The target was carbon monoxide dehydrogenase from Deinococcus.

Target sequence: MPVSQHLFQGSNVVAAPREQVWAMLQDPAVLSRVVPGLSQAERRPDGQMSAVLNVGVGPVKGRFNTLVRVLSAQPPEQLNLEVQGKTITGTAILRAEFTLTDLGASTRVDWTAAPSLSGLLAGVGGKLIESKARDAGAGQRYADRFFSRLSQEAPVRGA

Starting binder sequence: ESKLERLMKKAARLMKKAKKKGFPKKVGIIIASIAFLFIFFAEEEDLDELEKIFDELEEAVDDKNEEEFYAVLEKYFGIQ

Modelled complex:
Amino acid sequence: MPVSQHLFQGSNVVAAPREQVWAMLQDPAVLSRVVPGLSQAERRPDGQMSAVLNVGVGPVKGRFNTLVRVLSAQPPEQLNLEVQGKTITGTAILRAEFTLTDLGASTRVDWTAAPSLSGLLAGVGGKLIESKARDAGAGQRYADRFFSRLSQEAPVRGA
Amino acid sequence: ESKLERLMKKAARLMKKAKKKGFPKKVGIIIASIAFLFIFFAEEEDLDELEKIFDELEEAVDDKNEEEFYAVLEKYFGIQ
């Protein structure tokens, strides 16, 4: 059972039409290029996406098996996801919601992210996540990097 | 070499030292967990605190004092 839950939220503008942003957020090939360390991303027959997240700095390296499930979708404007990863130190669950507003050649994405940790991860991680949740810009800085990379995946001017 | 990379090298050395000093396997796993959480979530301003955490954990490991190790965790993370 998760013992640490916090909500992050923010907004980004992606230089792509809404239908393209909608598709990219659910495309394993795009996500593999956009999310650092993500590999082997593929859509499973049941509609879930599986992937391997490789994380490392210097001699500290880890490999995290992840599953992504669509909790609900209202195409092309609202997407609610659950990302689950398991490690020997515990389980991490991220619930993410995206609301896409059509701006023509661009899309505004209003997002929320609610991480939840259990096991040893909860004990060690809860304080750090709590500190970052109180920093109004922390989630937004990560999102800025993610959505900037996502914008780069769009064909020139949405072609 | 970035400050984060230097601190991860320190983390790896600390894990090896804890093993050599006979600390429970759980201690090494905790050090690794702290390292990964900072890799995922930390910004540059967080790294001074990480360095303090690792320095204090290293003192406890050097002293072969498991209770001191957990006291450092309580100080920074609130874990019992």
């Amino acid at each position: 059972m998760p013992v640490s839950q916090h909500l992050f939220q923010g907004s980004n503008v992606v230089a792509a039409p809404r239908e393209q942003v909608w598709a990219m957020l659910q495309d394993p090939a795009v996500l593999s290029r956009v999310v650092p360390g993500l590999s082997q991303a593929e859509r499973r027959p049941d509609g879930q996406m599986s992937a391997v997240l490789n994380v490392g700095v210097g001699p500290v390296k880890g490999r995290f098996n992840t599953l992504v499930r669509v909790l609900s979708a209202q195409p092309p404007e609202q997407l609610n996801l659950e990302v689950q990863g398991k490690t020997i130190t515990g389980t991490a669950i991220l619930r993410a919601e995206f609301t896409l507003t059509d701006l023509g050649a661009s899309t505004r994405v209003d997002w929320t992210a609610a991480p939840s940790l259990s096991g040893l991860l909860a004990g060690v991680g809860g304080k750090l996540i709590e500190s970052k949740a109180r920093d109004a810009g922390a989630g937004q800085r990560y999102a800025d990097r993610f959505f900037s990379r996502l914008s780069q995946e769009a064909p020139v001017r949405g072609a | 070499e970035s400050k984060l990379e230097r601190l991860m090298k320190k983390a790896a050395r600390l894990m090896k030292k804890a093993k050599k000093k006979g600390f429970p396997k759980k201690v090494g796993i905790i050090i690794a967990s702290i390292a990964f959480l900072f890799i995922f979530f930390a910004e540059e301003e967080d790294l001074d605190e990480l360095e303090k955490i690792f320095d204090e954990l290293e003192e406890a490991v050097d002293d072969k004092n498991e209770e001191e190790f957990y006291a450092v965790l309580e100080k920074y993370f609130g874990i019992q």

Nothing here rests on binding measurements; every structure and every effect is a computed prediction.

## Trial 1: Position 38

Phenylalanine 38, in the binder's second helix, lay against the target's Leu128 and was mutated to tyrosine. The variant was predicted to bind better and became the working design. Tyr38 rested on the same leucine, so the aromatic contact survived. The added hydroxyl may suit a partly exposed position, but the contacts alone did not explain the gain.

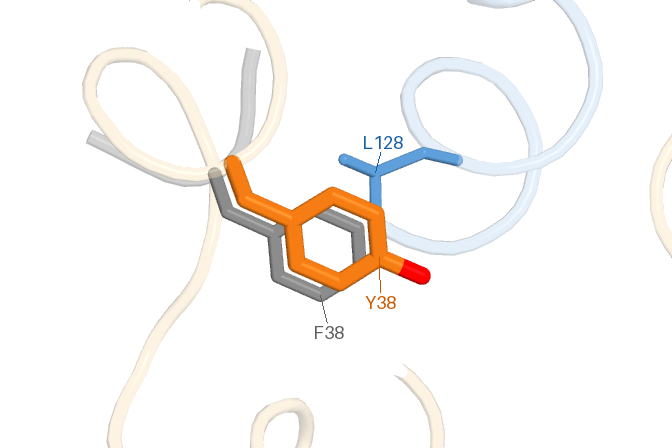
Phenylalanine 38 to tyrosine beside target Leu128, with the old side chain in gray, the new one in orange and the target in blue. Dashes in these pictures mark polar contacts in a single prediction; the discussion ignores those that don't recur across predictions.

## Trial 2: Positions 29 and 32

Two mutations came together in the second helix: isoleucine 29 to leucine and alanine 32 to tyrosine. Ile29 touched the target's Thr89 and Leu120, while Ala32 had no consistent partner. The modelled interaction got stronger, and both were carried forward.

Leu29 kept only Leu120. Tyr32 reached the target's Val60, Lys61 and Thr89 and formed a hydrogen bond with the Lys61 backbone. A ring filling unused space and anchoring its hydroxyl is a plausible explanation, although neither mutation was tested alone.

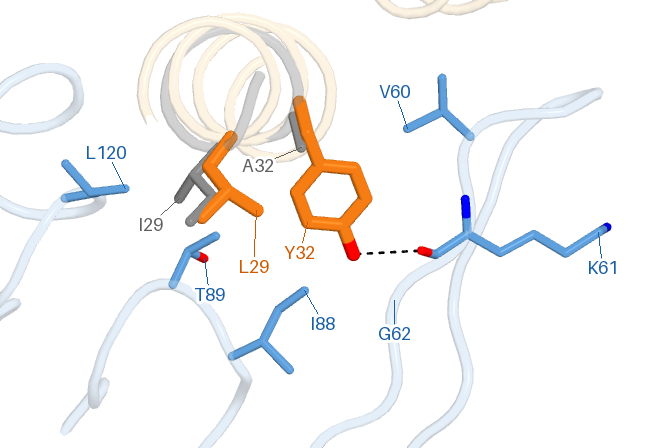
Isoleucine 29 to leucine and alanine 32 to tyrosine, with target Val60, Lys61, Thr89 and Leu120.

## Trial 3: Position 8

In the binder's first helix, methionine 8 nestled against the target's Val57 and Val60. Changing it to tyrosine was predicted to destabilize the complex greatly, so methionine stayed. Tyr8 met target Gly56 and Val57 but left Val60, and the binder's Leu4, Lys9 and Ala35 lost their contacts with the same stretch. A rigid ring probably could not settle where the flexible methionine had, and displaced its neighbors.

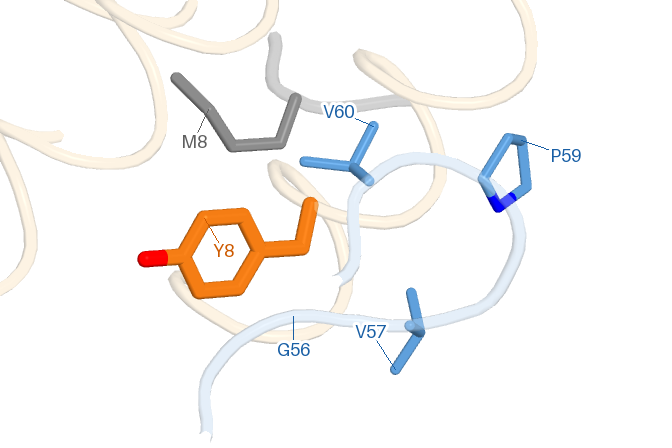
Methionine 8 to tyrosine, with target Gly56, Val57, Pro59 and Val60.

## Trial 4: Position 39

Isoleucine 39, which contacted the target's Gly56, Val57 and Val60 from the second helix, was mutated to phenylalanine. The predicted effect was strongly negative, and the mutation was dropped. Phe39 traded all those partners for target Val55, while the binder's Leu4 and Ala35 came away from Val57 and Val60, respectively. Both side chains are hydrophobic, which points to shape as the likely problem.

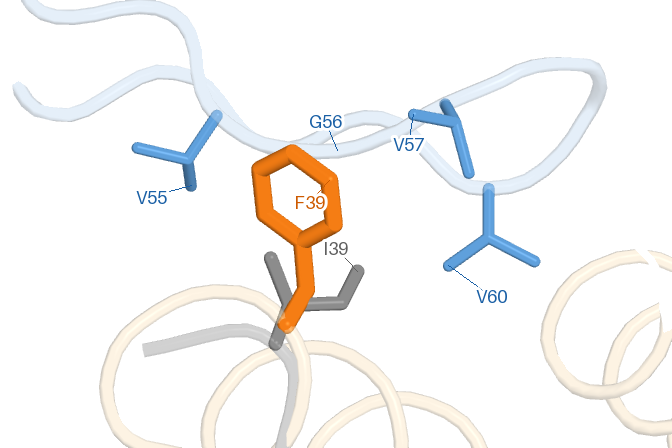
Isoleucine 39 to phenylalanine, with target Val55, Gly56, Val57 and Val60.

## Trial 5: Position 39 again

The next mutation was isoleucine 39 to leucine, at the same spot against target Gly56, Val57 and Val60. This variant was predicted to bind worse and was set aside. Leu39 kept those partners and added target Val55, so lost contacts were not the explanation. Isoleucine branches closer to the backbone than leucine does, and that shape may fit more snugly among the valines.

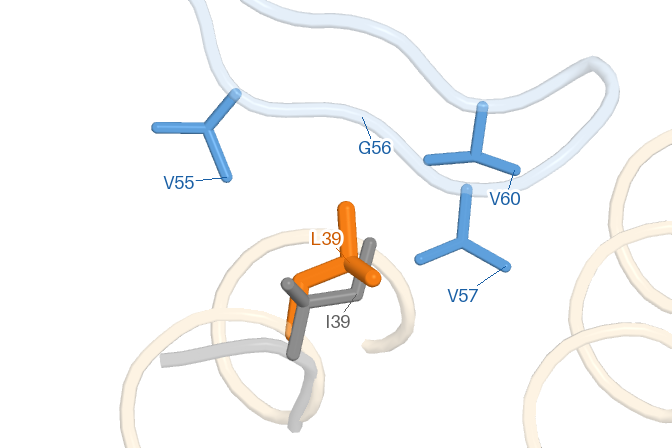
Isoleucine 39 to leucine, with target Val55, Gly56, Val57 and Val60.

## Trial 6: Position 8 again

Methionine 8, still resting on the target's Val57 and Val60, was changed to tryptophan. The modelled interaction got much weaker, leaving the working design unchanged. Trp8 touched target Gly56 and Val60 but not Val57. The binder's Leu4 and Ala12 lost their hold on target Val57 and Pro59, and its Tyr32 lost the backbone hydrogen bond. As with tyrosine, a bulky ring here seemed to disturb the surrounding interface.

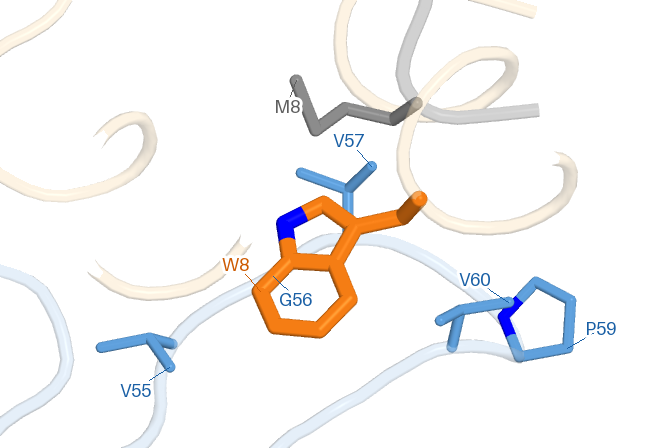
Methionine 8 to tryptophan, with target Gly56, Val57, Pro59 and Val60.

## Trial 7: Position 37

Leucine 37, in the second helix, leaned on Leu121, Val124 and Gly125 in a helical part of the target. Its mutation to serine was predicted to stabilize the complex and joined the working design.

Ser37 only grazed those residues and target Leu128. Elsewhere, the binder's Phe40 gained contact with target Leu53, and its Glu43 formed a salt bridge with target Lys132. The leucine may have acted as a spacer, with a smaller side chain letting other parts of the binder sit closer.

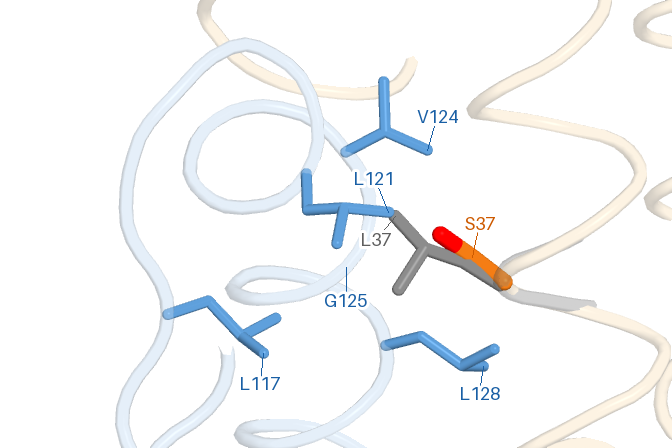
Leucine 37 to serine, with target Leu121, Val124, Gly125 and Leu128.

## Trial 8: Position 40

This trial changed phenylalanine 40 to histidine. The old ring reached from the second helix to the target strand residues Leu53 and Val55. The predicted effect was negative, and phenylalanine was retained. His40 kept Val55 and picked up target Phe64 but lost Leu53. All of these are nonpolar, so a smaller ring with nitrogens that need hydrogen bond partners was probably a poorer match.

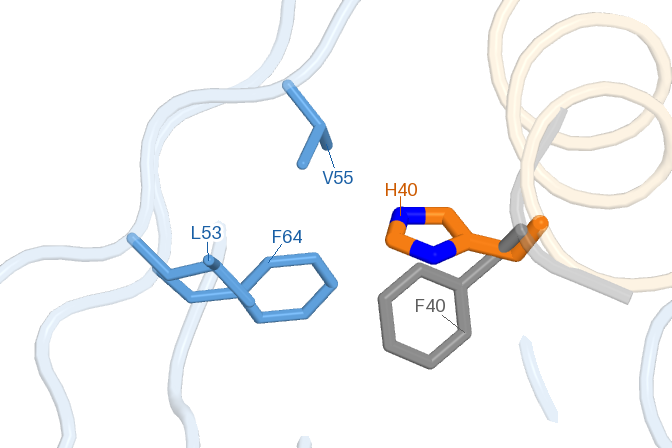
Phenylalanine 40 to histidine, with target Leu53, Val55 and Phe64.

## Trial 9: Positions 11 and 26

Alanine 11 to lysine, in the first helix, was paired with lysine 26 to tyrosine, in the second. The original residues made only glancing contact with the target's Val60 and Leu120, respectively. The pair was predicted to bind far worse, and neither was kept. The variant could not be placed on the target with confidence, so its contacts were unknown. A long, charged lysine might not fit where alanine did, but either mutation could have been responsible.

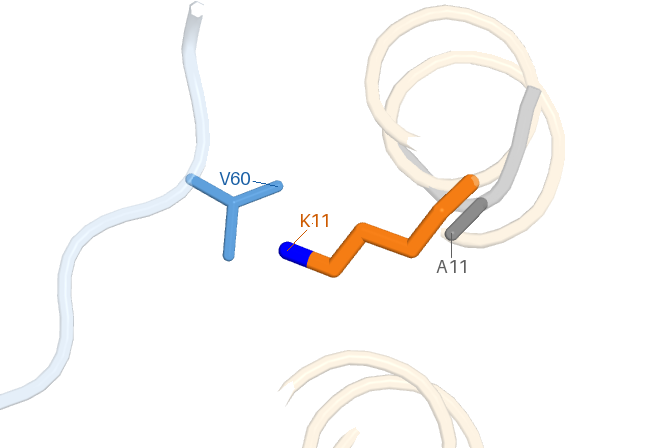
Alanine 11 to lysine, with target Val60.

## Trial 10: Position 38 again

Tyrosine 38, lying against the target's Leu128, was mutated to isoleucine. The modelled interaction got weaker, so tyrosine remained. Ile38 scarcely reached the leucine, and the salt bridge between binder Glu43 and target Lys132 disappeared. Both phenylalanine and tyrosine had made good contact with Leu128, suggesting that this position needs the reach of an aromatic ring.

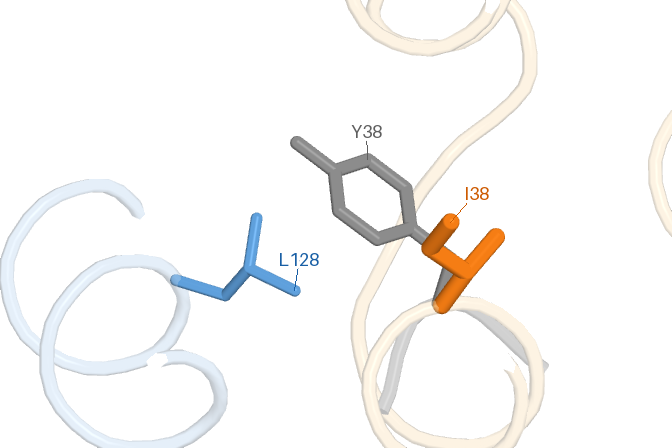
Tyrosine 38 to isoleucine, with target Leu128.

## Trial 11: Position 34

Isoleucine 34 sat in the middle of the second helix, touching the target's Val124, and was changed to proline. The mutation was predicted to destabilize the complex severely and was discarded. Pro34 still touched Val124, so the contacts offered no explanation. Proline lacks the backbone amide hydrogen that a helix relies on, and it may have strained the helix bearing much of the interface.

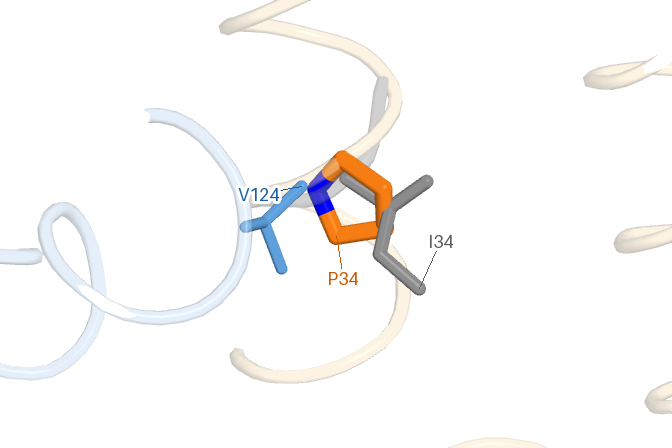
Isoleucine 34 to proline, with target Val124.

## Trial 12: Positions 4 and 77

Leucine 4 to isoleucine was combined with phenylalanine 77 to tyrosine. Leu4 met the target's Val57 from the first helix, and Phe77 met its Val124 and Lys127 from the fourth. The predicted effect was about neutral, and neither mutation was adopted. Ile4 kept Val57, while Tyr77 kept Val124 but let go of Lys127. These conservative changes may each have been tolerated, or their effects may have cancelled.

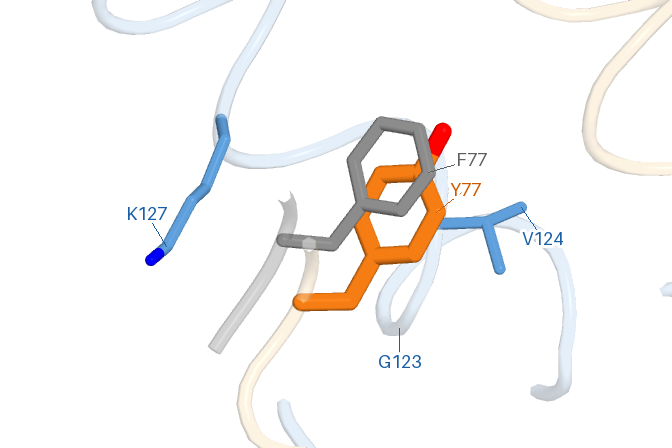
Phenylalanine 77 to tyrosine, with target Gly123, Val124 and Lys127.

## Trial 13: Position 34 again

Isoleucine 34, in contact with target Val124, was next mutated to lysine. The result was predicted to bind worse, and isoleucine stayed. Lys34 still lay against Val124 and added a hydrogen bond to its backbone, while binder Phe77 lost contact with target Lys127. The new bond probably did not repay the cost of putting a charge beside a hydrophobic surface.

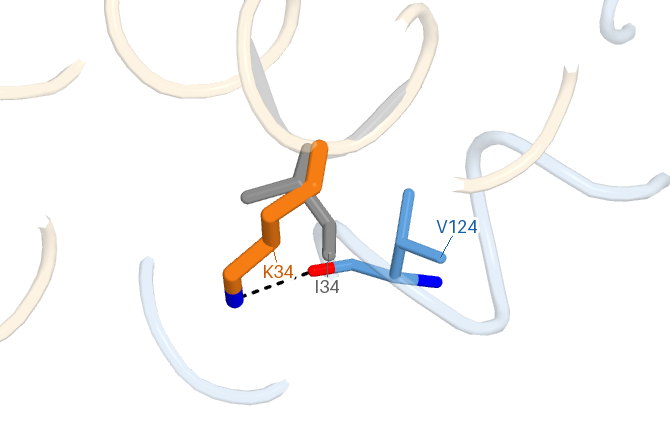
Isoleucine 34 to lysine, with target Val124.

## Trial 14: Positions 9 and 79

This trial joined lysine 9 to tryptophan with isoleucine 79 to threonine. Lys9, in the first helix, touched the target's loop residue Pro59, and Ile79, in the binder's tail, touched target Gly123. The modelled interaction was essentially unchanged, so the working design stood. Trp9 stayed on Pro59, whereas Thr79 only brushed Gly123. Both positions may be forgiving, though a gain at one could have hidden a loss at the other.

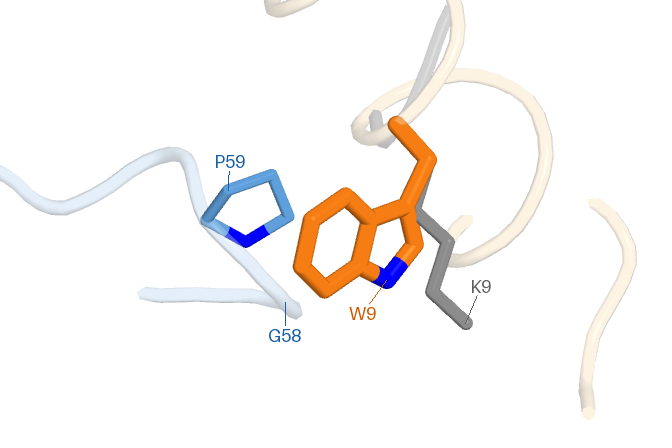
Lysine 9 to tryptophan, with target Gly58 and Pro59.

## Trial 15: Position 36

Phenylalanine 36, in the second helix, lay across the target strand residues Val55, Gly62 and Phe64. It was mutated to isoleucine. The predicted effect was positive, and the variant became the working design. Ile36 kept only Phe64, while the binder's Ile39 picked up Val55. A more compact hydrophobic side chain may have given Ile39 room to settle against the strand.

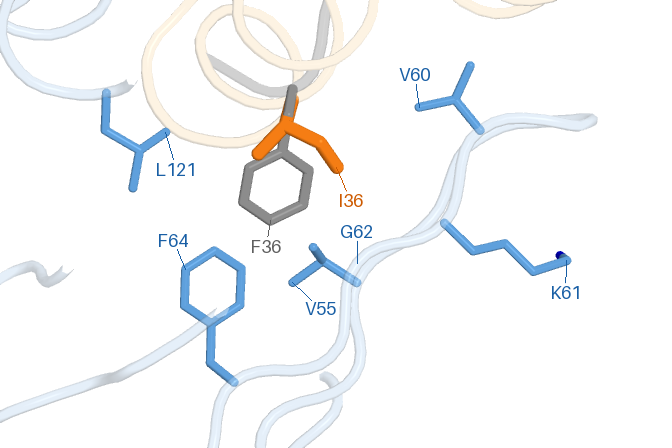
Phenylalanine 36 to isoleucine, with target residues including Val55, Gly62 and Phe64.

## Trial 16: Back to position 39

Isoleucine 39, now touching the target's Val55, Gly56, Val57 and Val60, was changed to threonine. This variant was predicted to bind much worse and was not kept. Thr39 held Gly56 and Val57 but lost the other valines, and binder Phe40 lost target Phe64. Threonine branches as isoleucine does but is smaller and polar. Taken with the leucine and phenylalanine results, this suggests that size, branching and hydrophobicity all mattered here.

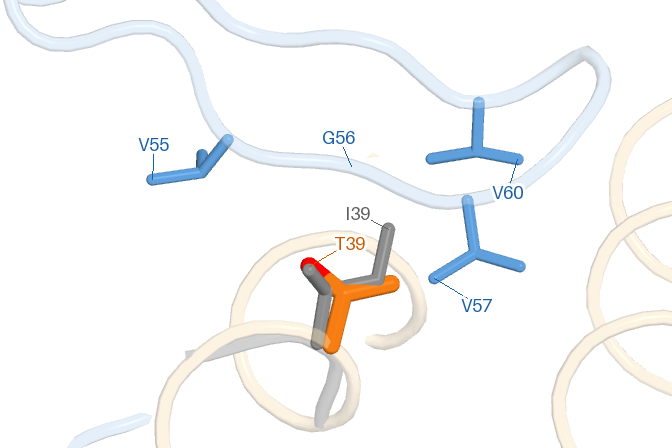
Isoleucine 39 to threonine, with target Val55, Gly56, Val57 and Val60.

## What this target wants from a binder

The best design overall came from trial 15 and was predicted to bind far better than the start. It carried isoleucine 29 to leucine, alanine 32 to tyrosine, phenylalanine 36 to isoleucine, leucine 37 to serine and phenylalanine 38 to tyrosine.

Final binder sequence: ESKLERLMKKAARLMKKAKKKGFPKKVGLIIYSIAISYIFFAEEEDLDELEKIFDELEEAVDDKNEEEFYAVLEKYFGIQ

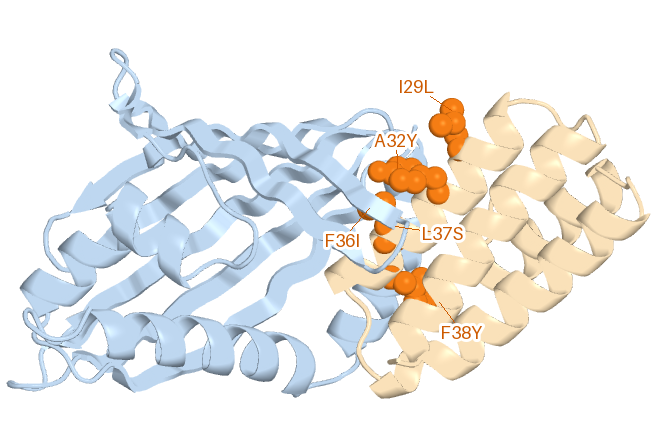
The whole final complex, with the target in pale blue, the binder in pale orange and the side chains that differ from the start as orange spheres.

The predictions favored a closely fitted hydrophobic face against the target's strands. Binder Met8 and Ile39 held target Val57 and Val60, and no substitute tried matched either. Beside them, a compact Ile36 and a nonpolar, aromatic Phe40 together covered target Leu53, Val55 and Phe64. Binder Tyr32, introduced along with Leu29, supplied a hydrogen bond to the backbone of target Lys61.

On the target's helical side, the predictions favored the binder's hydrophobic Ile34 against Val124, its aromatic Tyr38 against Leu128 and a small serine at position 37. Binder Phe41 also covered target Leu128 and Ile129, while binder Glu43 and Asp46 formed salt bridges with target Lys132, and Glu43 another with Arg141, though these three binder positions were never varied.

The changes to avoid, by these predictions, were bulky rings at binder positions 8 and 39, polar or charged side chains at 34, 39 and 40, and proline in the middle of the second helix. A side chain's fit with its neighbors appeared to matter more than how much of the target it touched.